A nanobody against a mycobacterial NTF2 family protein

The target is a nuclear transport factor 2 family protein from Mycobacterium sp. URHB0044, possibly a single domain of it. The binder is a nanobody, numbered sequentially along its chain.

Target sequence: MGTTGWTEMSIDQTVTDYFSAVENGDFDALDRIYDANVRIWHNFSGATQPRDVNIDTLRQVSEEGSLNYAVLERRIVGDRVIQRHNVHFTSRAGATVTMPAAIFITVDNGRITEIDEYVDGAQASNVLTRLR

Starting nanobody: QVQLVESGGGLVQAGGSLRLSCAASGRTFSKKNFGWFRQAPGKERDIVAAISRILGITYYADSVKGRFTISRDNAKNTVYLQMNSLKPEDTAVYYCNAYLDLGGLIYPLGSWGQGTQVTVSS

The two are predicted to dock like this:
Amino acid sequence: MGTTGWTEMSIDQTVTDYFSAVENGDFDALDRIYDANVRIWHNFSGATQPRDVNIDTLRQVSEEGSLNYAVLERRIVGDRVIQRHNVHFTSRAGATVTMPAAIFITVDNGRITEIDEYVDGAQASNVLTRLR
Amino acid sequence: QVQLVESGGGLVQAGGSLRLSCAASGRTFSKKNFGWFRQAPGKERDIVAAISRILGITYYADSVKGRFTISRDNAKNTVYLQMNSLKPEDTAVYYCNAYLDLGGLIYPLGSWGQGTQVTVSS
């Protein structure tokens, strides 16, 4: 196994651990996985989300329901993961919203340094509203 | 589920101001994000402004930036929308709701109330 193979396995594991932390509500793990200066952007937010705000946002989601990521495709290109998935949010009342998404995640030394996420809200437009 | 009661609407001339209030029930008010939404006849309900629970970070629709200010008072379990420089196109029923941020998309947590009517005459 070459150096590239070990690096790709580390990047893949870091991103897998990230989604597991989010799904399990393990925000201590998430805090360790994020680089101190992580840059997080979503296509509907209009601005880069501060690190602490992102973690708190995910904590709020966990308090009100659960997230599940159904991975459709993952590619590793250099230091970046490119992934298509369906995001499933299930509320405490049991209602489920599904949002197809594509996400670009940059990993450096086992830490996430950048996240760019494109979310499609069209399937749940009767429930979801855009910030813009 | 959070129960919310909107008030403060009315009839006002263009250029005028109104302050909307949203009284929330429940002991978890300080743990929620809140937003103001509006719906004109025959149109979909759109977000106007939002305020996060952490740091009070605010978001505004482009059509209201610089004119509207959202704020919250956790001691009174109340969210406000200060609306200045009102225009006829601001005419709508205004609603408040708690929300989750799902990747920049807003998921409403409560049932929609009756809202409060704002009418801006030219």
């Amino acid at each position: 196994m070459g150096t590239t193979g070990w690096t790709e396995m580390s990047i893949d594991q870091t991103v897998t651990d990230y989604f597991s932390a989010v799904e399990n509500g393990d925000f201590d793990a998430l805090d360790r996985i994020y680089d101190a200066n992580v840059r997080i952007w979503h296509n509907f937010s209009g601005a880069t989300q501060p690190r602490d705000v992102n973690i708190d946002t995910l904590r709020q989601v966990s308090e009100e329901g659960s997230l599940n990521y159904a991975v459709l495709e993952r590619r590793i290109v250099g230091d970046r993961v490119i992934q298509r998935h369906n995001v499933h949010f299930t509320s405490r009342a049991g209602a489920t919203v599904t949002m197809p998404a594509a996400i670009f995640i940059t990993v450096d030394n086992g830490r996430i340094t950048e996240i760019d996420e494109y979310v499609d809200g069209a399937q749940a437009s009767n429930v979801l509203t855009r910030l813009r | 589920q959070v129960q919310l009661v909107e008030s403060g609407g009315g009839l006002v001339q263009a250029g005028g101001s109104l302050r909307l209030s949203c009284a929330a029930s429940g002991r978890t008010f300080s743990k929620k994000n809140f937003g103001w939404f509006r719906q004109a006849p025959g149109k979909e309900r759109d977000i106007v402004a939002a305020i996060s629970r952490i740091l009070g970070i605010t978001y505004y629709a482009d059509s209201v930036k610089g004119r509207f200010t959202i704020s919250r008072d956790n001691a009174k379990n109340t969210v406000y929308l200060q609306m200045n420089s009102l225009k006829p196109e601001d005419t709508a029923v205004y609603y408040c709701n708690a929300y989750l941020d799902l990747g920049g998309l807003i998921y409403p947590l409560g049932s929609w109330g009756q809202g409060t009517q704002v009418t801006v005459s030219s």

The target's site has a helix bearing Asp56, Thr57, Gln60, Glu63 and Glu64, a largely hydrophobic strand surface including Phe89, Val97 and Met99, and a tail running from Val127 to Arg132. At the start, the nanobody's CDR1 and CDR2 meet the helix, while CDR3 spans all three regions. Every structure here, and every gain, loss or tie, is computed rather than measured. Each step mutates the baseline, the best nanobody so far.

The first step, D101L with Y107I in CDR3, seems to diminish predicted affinity greatly. In the baseline, Asp101 rests against the target's Thr57, and Tyr107 against its Phe89, Val97, Val127 and Leu128. The variant cannot be placed reliably on the target. Losing the broad aromatic ring is a plausible cause, but either mutation could be responsible.

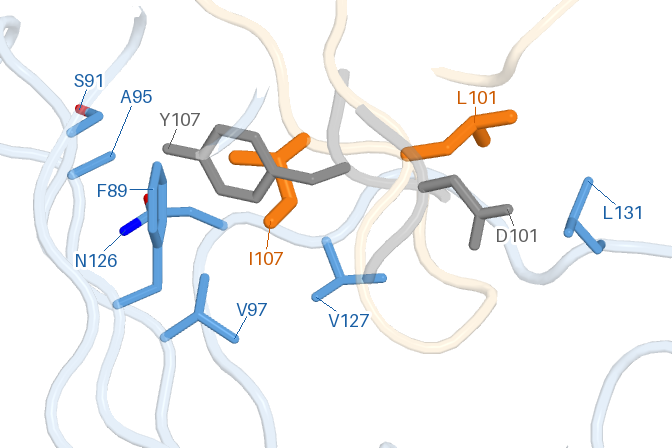
D101L and Y107I near the target's Phe89, Val97 and Val127, with old side chains gray, new ones orange and target residues blue. The close-ups each come from a single predicted structure, whose polar contacts are dashed; a bond that most other predictions lack is treated as absent in the text.

Under the G103L variant, interaction with the target is predicted to be favoured. Gly103 in CDR3 only grazes the target, whereas leucine settles against its His42, Val87 and Val119, probably filling hydrophobic space that glycine leaves empty. This becomes the baseline.

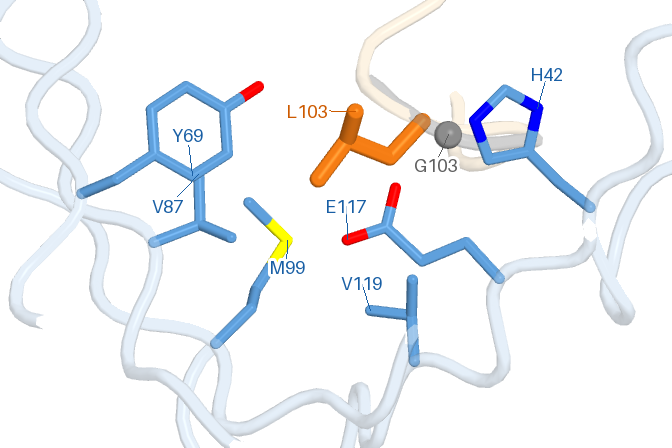
G103L beside the target's His42, Val87 and Val119.

As for R53N, the binder ends up binding worse in the model. Arg53 in CDR2 forms salt bridges with the target's Asp56 and Glu63 and lies along Gln60. Asparagine offers only a hydrogen bond to Asp56, and seems to lack the reach and charge this acidic helix rewards. Arg53 stays.

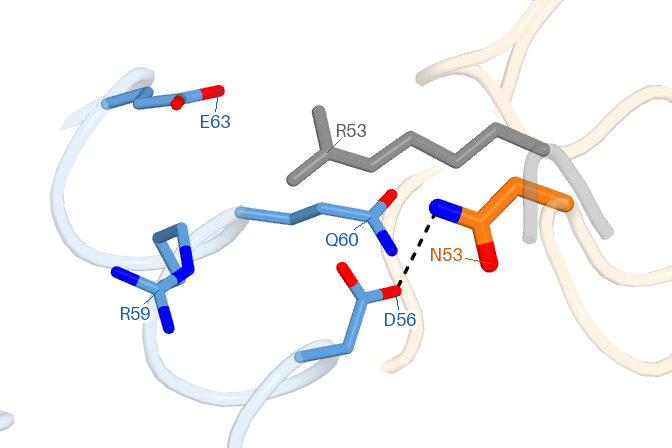
R53N facing the target's Asp56, Gln60 and Glu63.

If I54N and L103G go ahead, the baseline is expected to be matched as a binder. CDR2 position 54 touches the target's Asp56 either way, while Gly103 gives up leucine's hydrophobic contacts. The contacts do not explain the tie, which leaves some doubt about how much Leu103 contributes. The baseline stands.

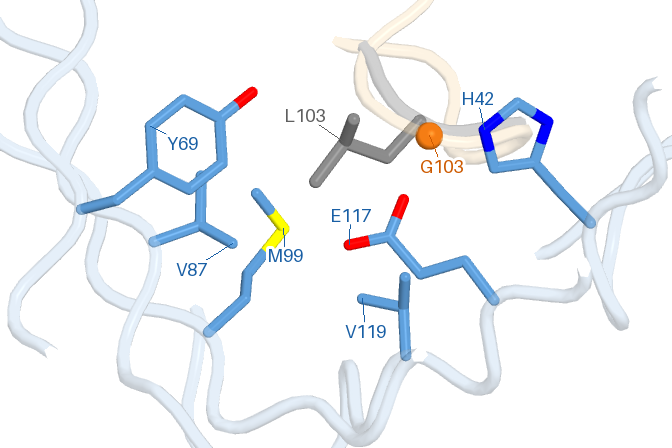
L103G beside the target's His42, Val87 and Val119.

S52R with L55G, both in CDR2, seems to enhance predicted affinity. Ser52 has no lasting contact, but arginine reaches the helix, lying against the target's Val53 and hydrogen bonding to Thr57. Position 55 stays clear of the target. Arginine is the likelier contributor, though glycine could affect the loop's shape. Both are carried forward.

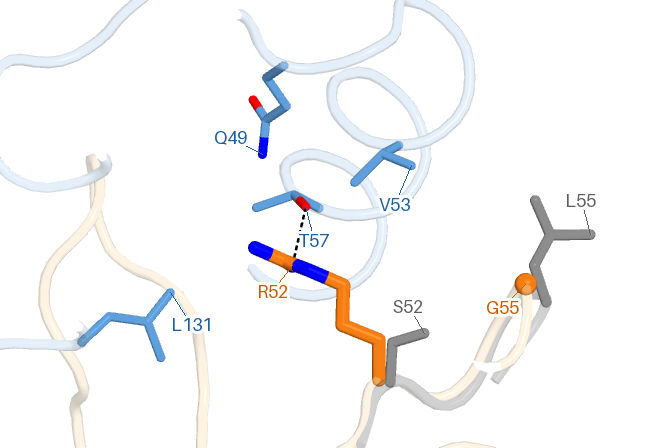
S52R and L55G near the target's Val53 and Thr57.

With R52G and Y59F, interaction is predicted to be disfavoured. Glycine loses arginine's hold on the target's Val53 and Thr57. Phe59 in CDR2 keeps tyrosine's contact with the target's Arg132 and adds Leu131, while several CDR3 contacts shift. The missing arginine is the simplest explanation, and neither mutation is kept.

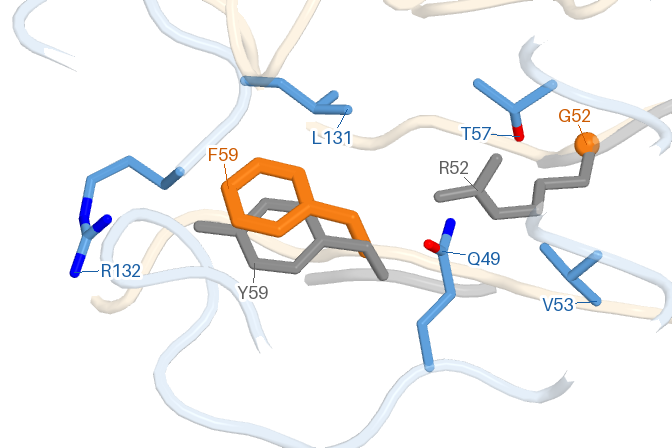
R52G and Y59F with the target's Val53, Thr57, Leu131 and Arg132.

As for L102M, modelled binding is about as good as before. Leu102 in CDR3 sits against the target's Val61, Phe89 and Met99, and methionine keeps the latter pair. A hydrophobic chain of similar size apparently suffices. Leucine remains.

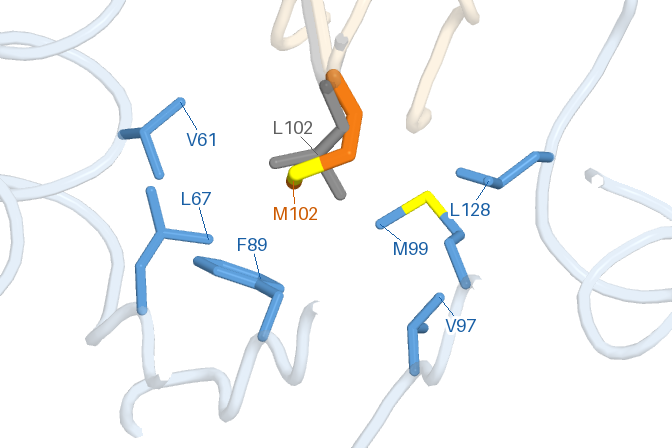
L102M among the target's Val61, Phe89 and Met99.

If Y59W and P108Y go ahead, the result is expected to equal the baseline. Trp59 adds the target's Leu131 to its Arg132 contact, and Tyr108 in CDR3 meets the target's Thr129, where proline only skims Val127. However, the binder's Leu103 loses the target's His42 and Met99, so gains and losses may cancel. Neither is adopted.

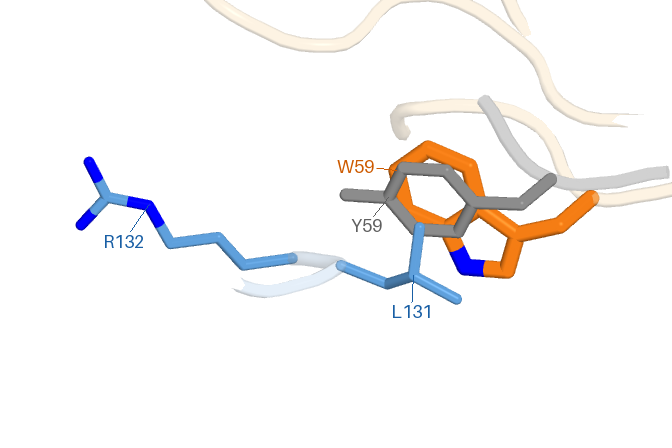
Y59W beside the target's Leu131 and Arg132.

R53N with P108S seems to lower predicted affinity. Asn53 hydrogen bonds to the target's Asp56 and Gln60 but forfeits the salt bridges, and Ser108 loses a contact that is already marginal. Since R53N also fares worse alone, it probably accounts for this result. The baseline holds.

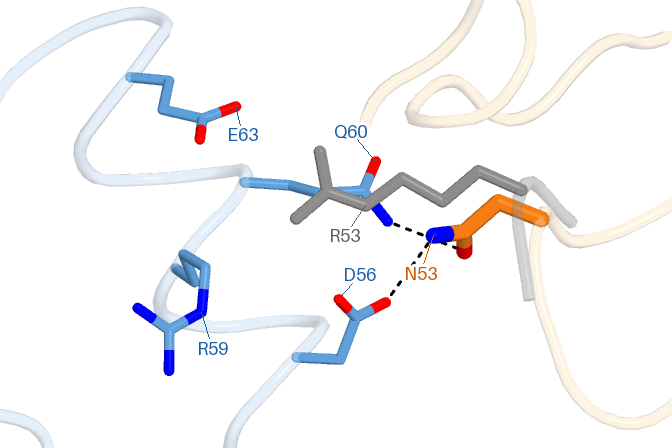
R53N near the target's Asp56, Gln60 and Glu63.

Under L102A with L109V, interaction is predicted to be strongly disfavoured. Ala102 retains the target's Phe89 but no longer reaches Val61 or Met99. Val109 in CDR3 loses leucine's contact with the target's Glu64, and the salt bridge from the binder's Lys32 to that glutamate disappears. Leu103 also slips off the target's His42 and Val119, suggesting that the shorter side chains unseat the loop. Both are discarded.

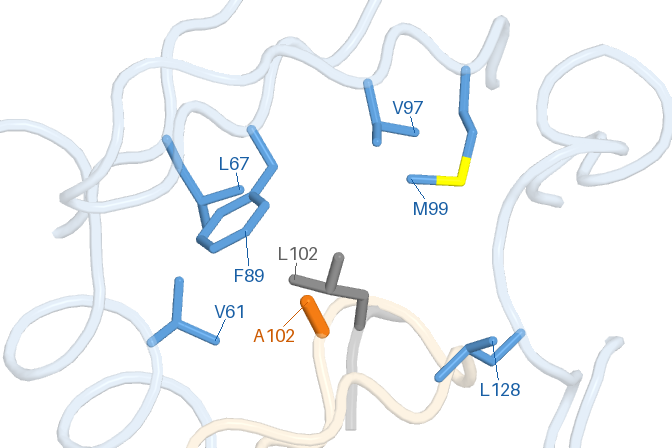
L102A among the target's Val61, Phe89 and Met99.

As for L100H with L109V, the binder ends up binding far worse in the model. Histidine at CDR3 position 100 hydrogen bonds to the target's Gln60 and Glu64 but abandons leucine's hydrophobic contacts with Val61 and Phe89. Val109 again falls short of Glu64, and the binder's Lys32 and Leu103 suffer the same losses. That repetition casts suspicion on the shared L109V without isolating it. The baseline is unchanged.

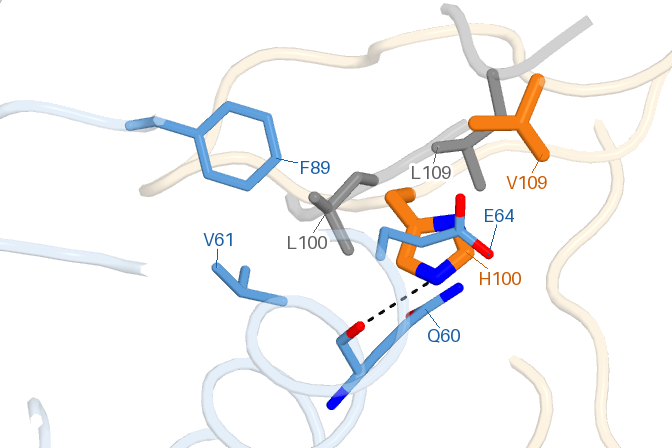
L100H and L109V near the target's Gln60, Val61, Glu64 and Phe89.

If R52S and I54V go ahead, the baseline is expected to remain the better binder. Ser52 loses the target's Val53 and Thr57, while Val54 keeps Asp56 but also loses Val53. Gly55 is still present, which strengthens the inference that Arg52 supplies the earlier gain, although the valine may share in this decline. Neither is retained.

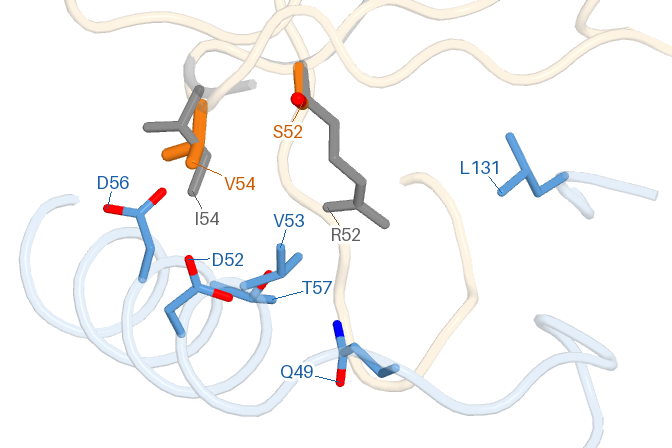
R52S and I54V beside the target's Val53, Asp56 and Thr57.

F34W with I54K seems to raise predicted affinity. Position 34 in CDR1 has no sustained target contact before or after. Lys54 lies against the target's Asp56, with no salt bridge evident, and drops isoleucine's contact with Val53. Elsewhere, the binder's framework Asp62 gains a backbone hydrogen bond with the target's Arg132, while Ile106 loses the target's Leu131. The effect may be indirect, and neither mutation can be credited alone. The pair enters the baseline.

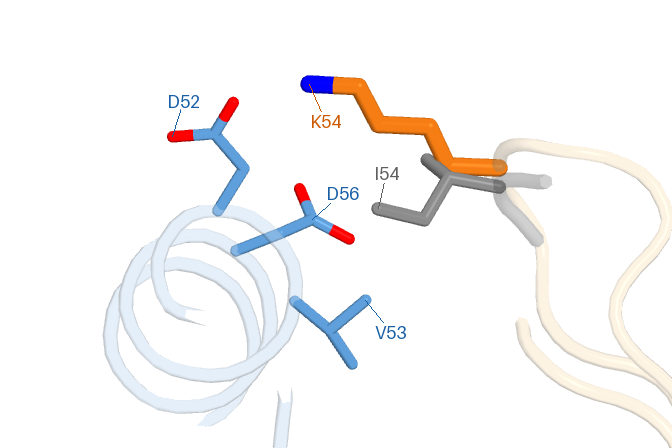
I54K beside the target's Asp52, Val53 and Asp56.

Under R53Y, interaction is predicted to be disfavoured. Tyrosine leans on the target's Asp56 but loses arginine's salt bridges and its contact with Gln60. Bulk appears no substitute for positive charge here, so arginine stays.

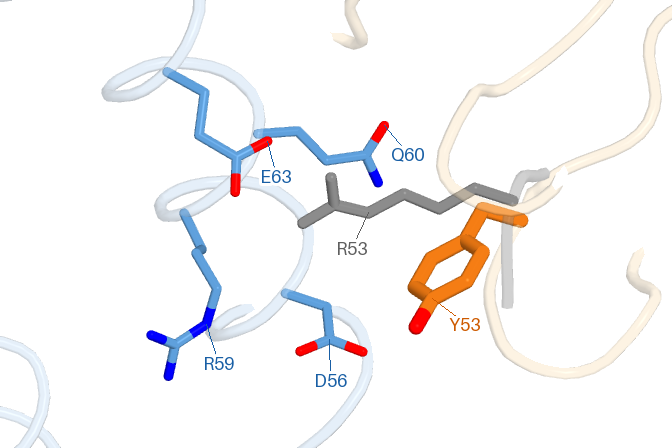
R53Y facing the target's Asp56, Gln60 and Glu63.

As for G104A in CDR3, modelled binding stays about level. Glycine just brushes the target's Phe44 and Ser45, while alanine sits against both and against His42. The methyl group fits, but extra contact brings no clear benefit. Gly104 remains.

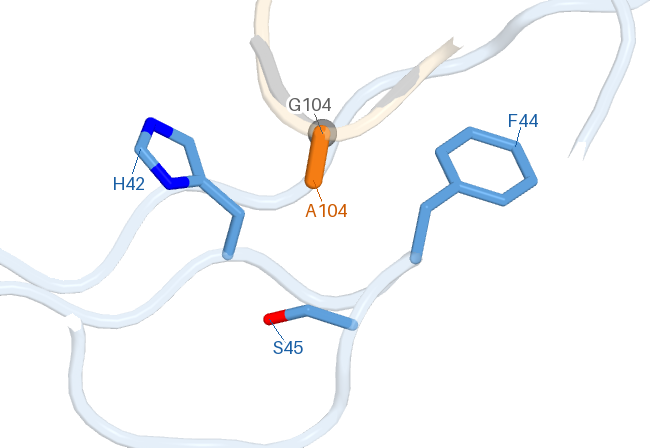
G104A beside the target's His42, Phe44 and Ser45.

If K54E goes ahead, the baseline is expected to be matched. Glutamate replaces lysine's contact with a like charge near the target's Asp56, but the binder's Arg52 gains a salt bridge to that aspartate, perhaps compensating. Tolerance of this reversal argues against lysine's charge explaining the earlier gain. Lys54 stays.

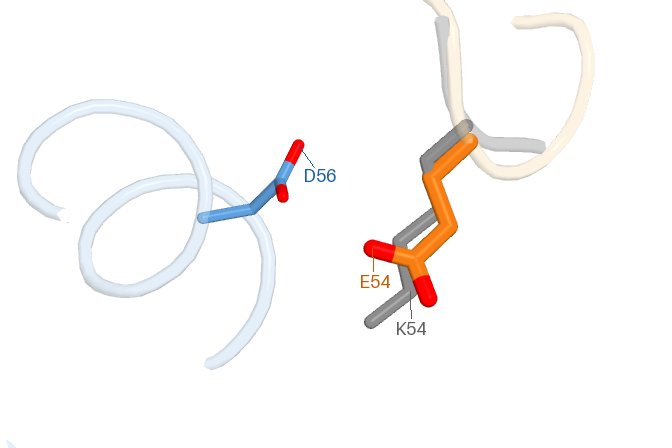
K54E next to the target's Asp56.

The best design overall carries F34W, S52R, I54K, L55G and G103L. It is predicted to bind far better than the starting nanobody, with a confidently modelled interface.

Final nanobody: QVQLVESGGGLVQAGGSLRLSCAASGRTFSKKNWGWFRQAPGKERDIVAAIRRKGGITYYADSVKGRFTISRDNAKNTVYLQMNSLKPEDTAVYYCNAYLDLLGLIYPLGSWGQGTQVTVSS

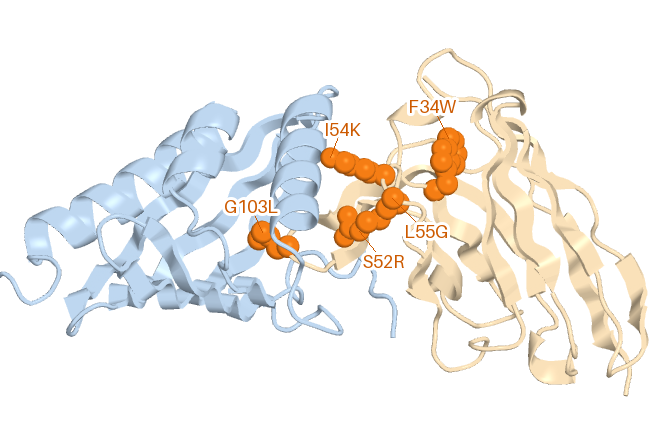
The final complex, with the target pale blue, the binder pale orange and side chains that differ from the start as orange spheres.

Against the target's helix, the predictions favour long, positively charged side chains at binder positions 52 and 53. Arg52 reaches the target's Val53 and Thr57, and Arg53 pairs with its Asp56 and Glu63. The binder's Lys32 adds a salt bridge to the target's Glu64. Position 54 appears permissive, and Trp34 and Gly55 are supported only in combination with other mutations.

In CDR3, the predictions favour substantial hydrophobic side chains: Leu100, leucine or methionine at 102, and Tyr107 around the target's Phe89, with Leu109 against its Glu64. Leu103 is probably useful against the target's Val87 and Val119. The binder's Leu105 and Ile106, never varied, hold the target's tail.

The modelled results argue against replacing either arginine, and against shrinking these CDR3 side chains or making them polar, although the large losses all come from paired mutations. Added bulk at binder positions 59, 104 and 108 is tolerated but brings no predicted gain.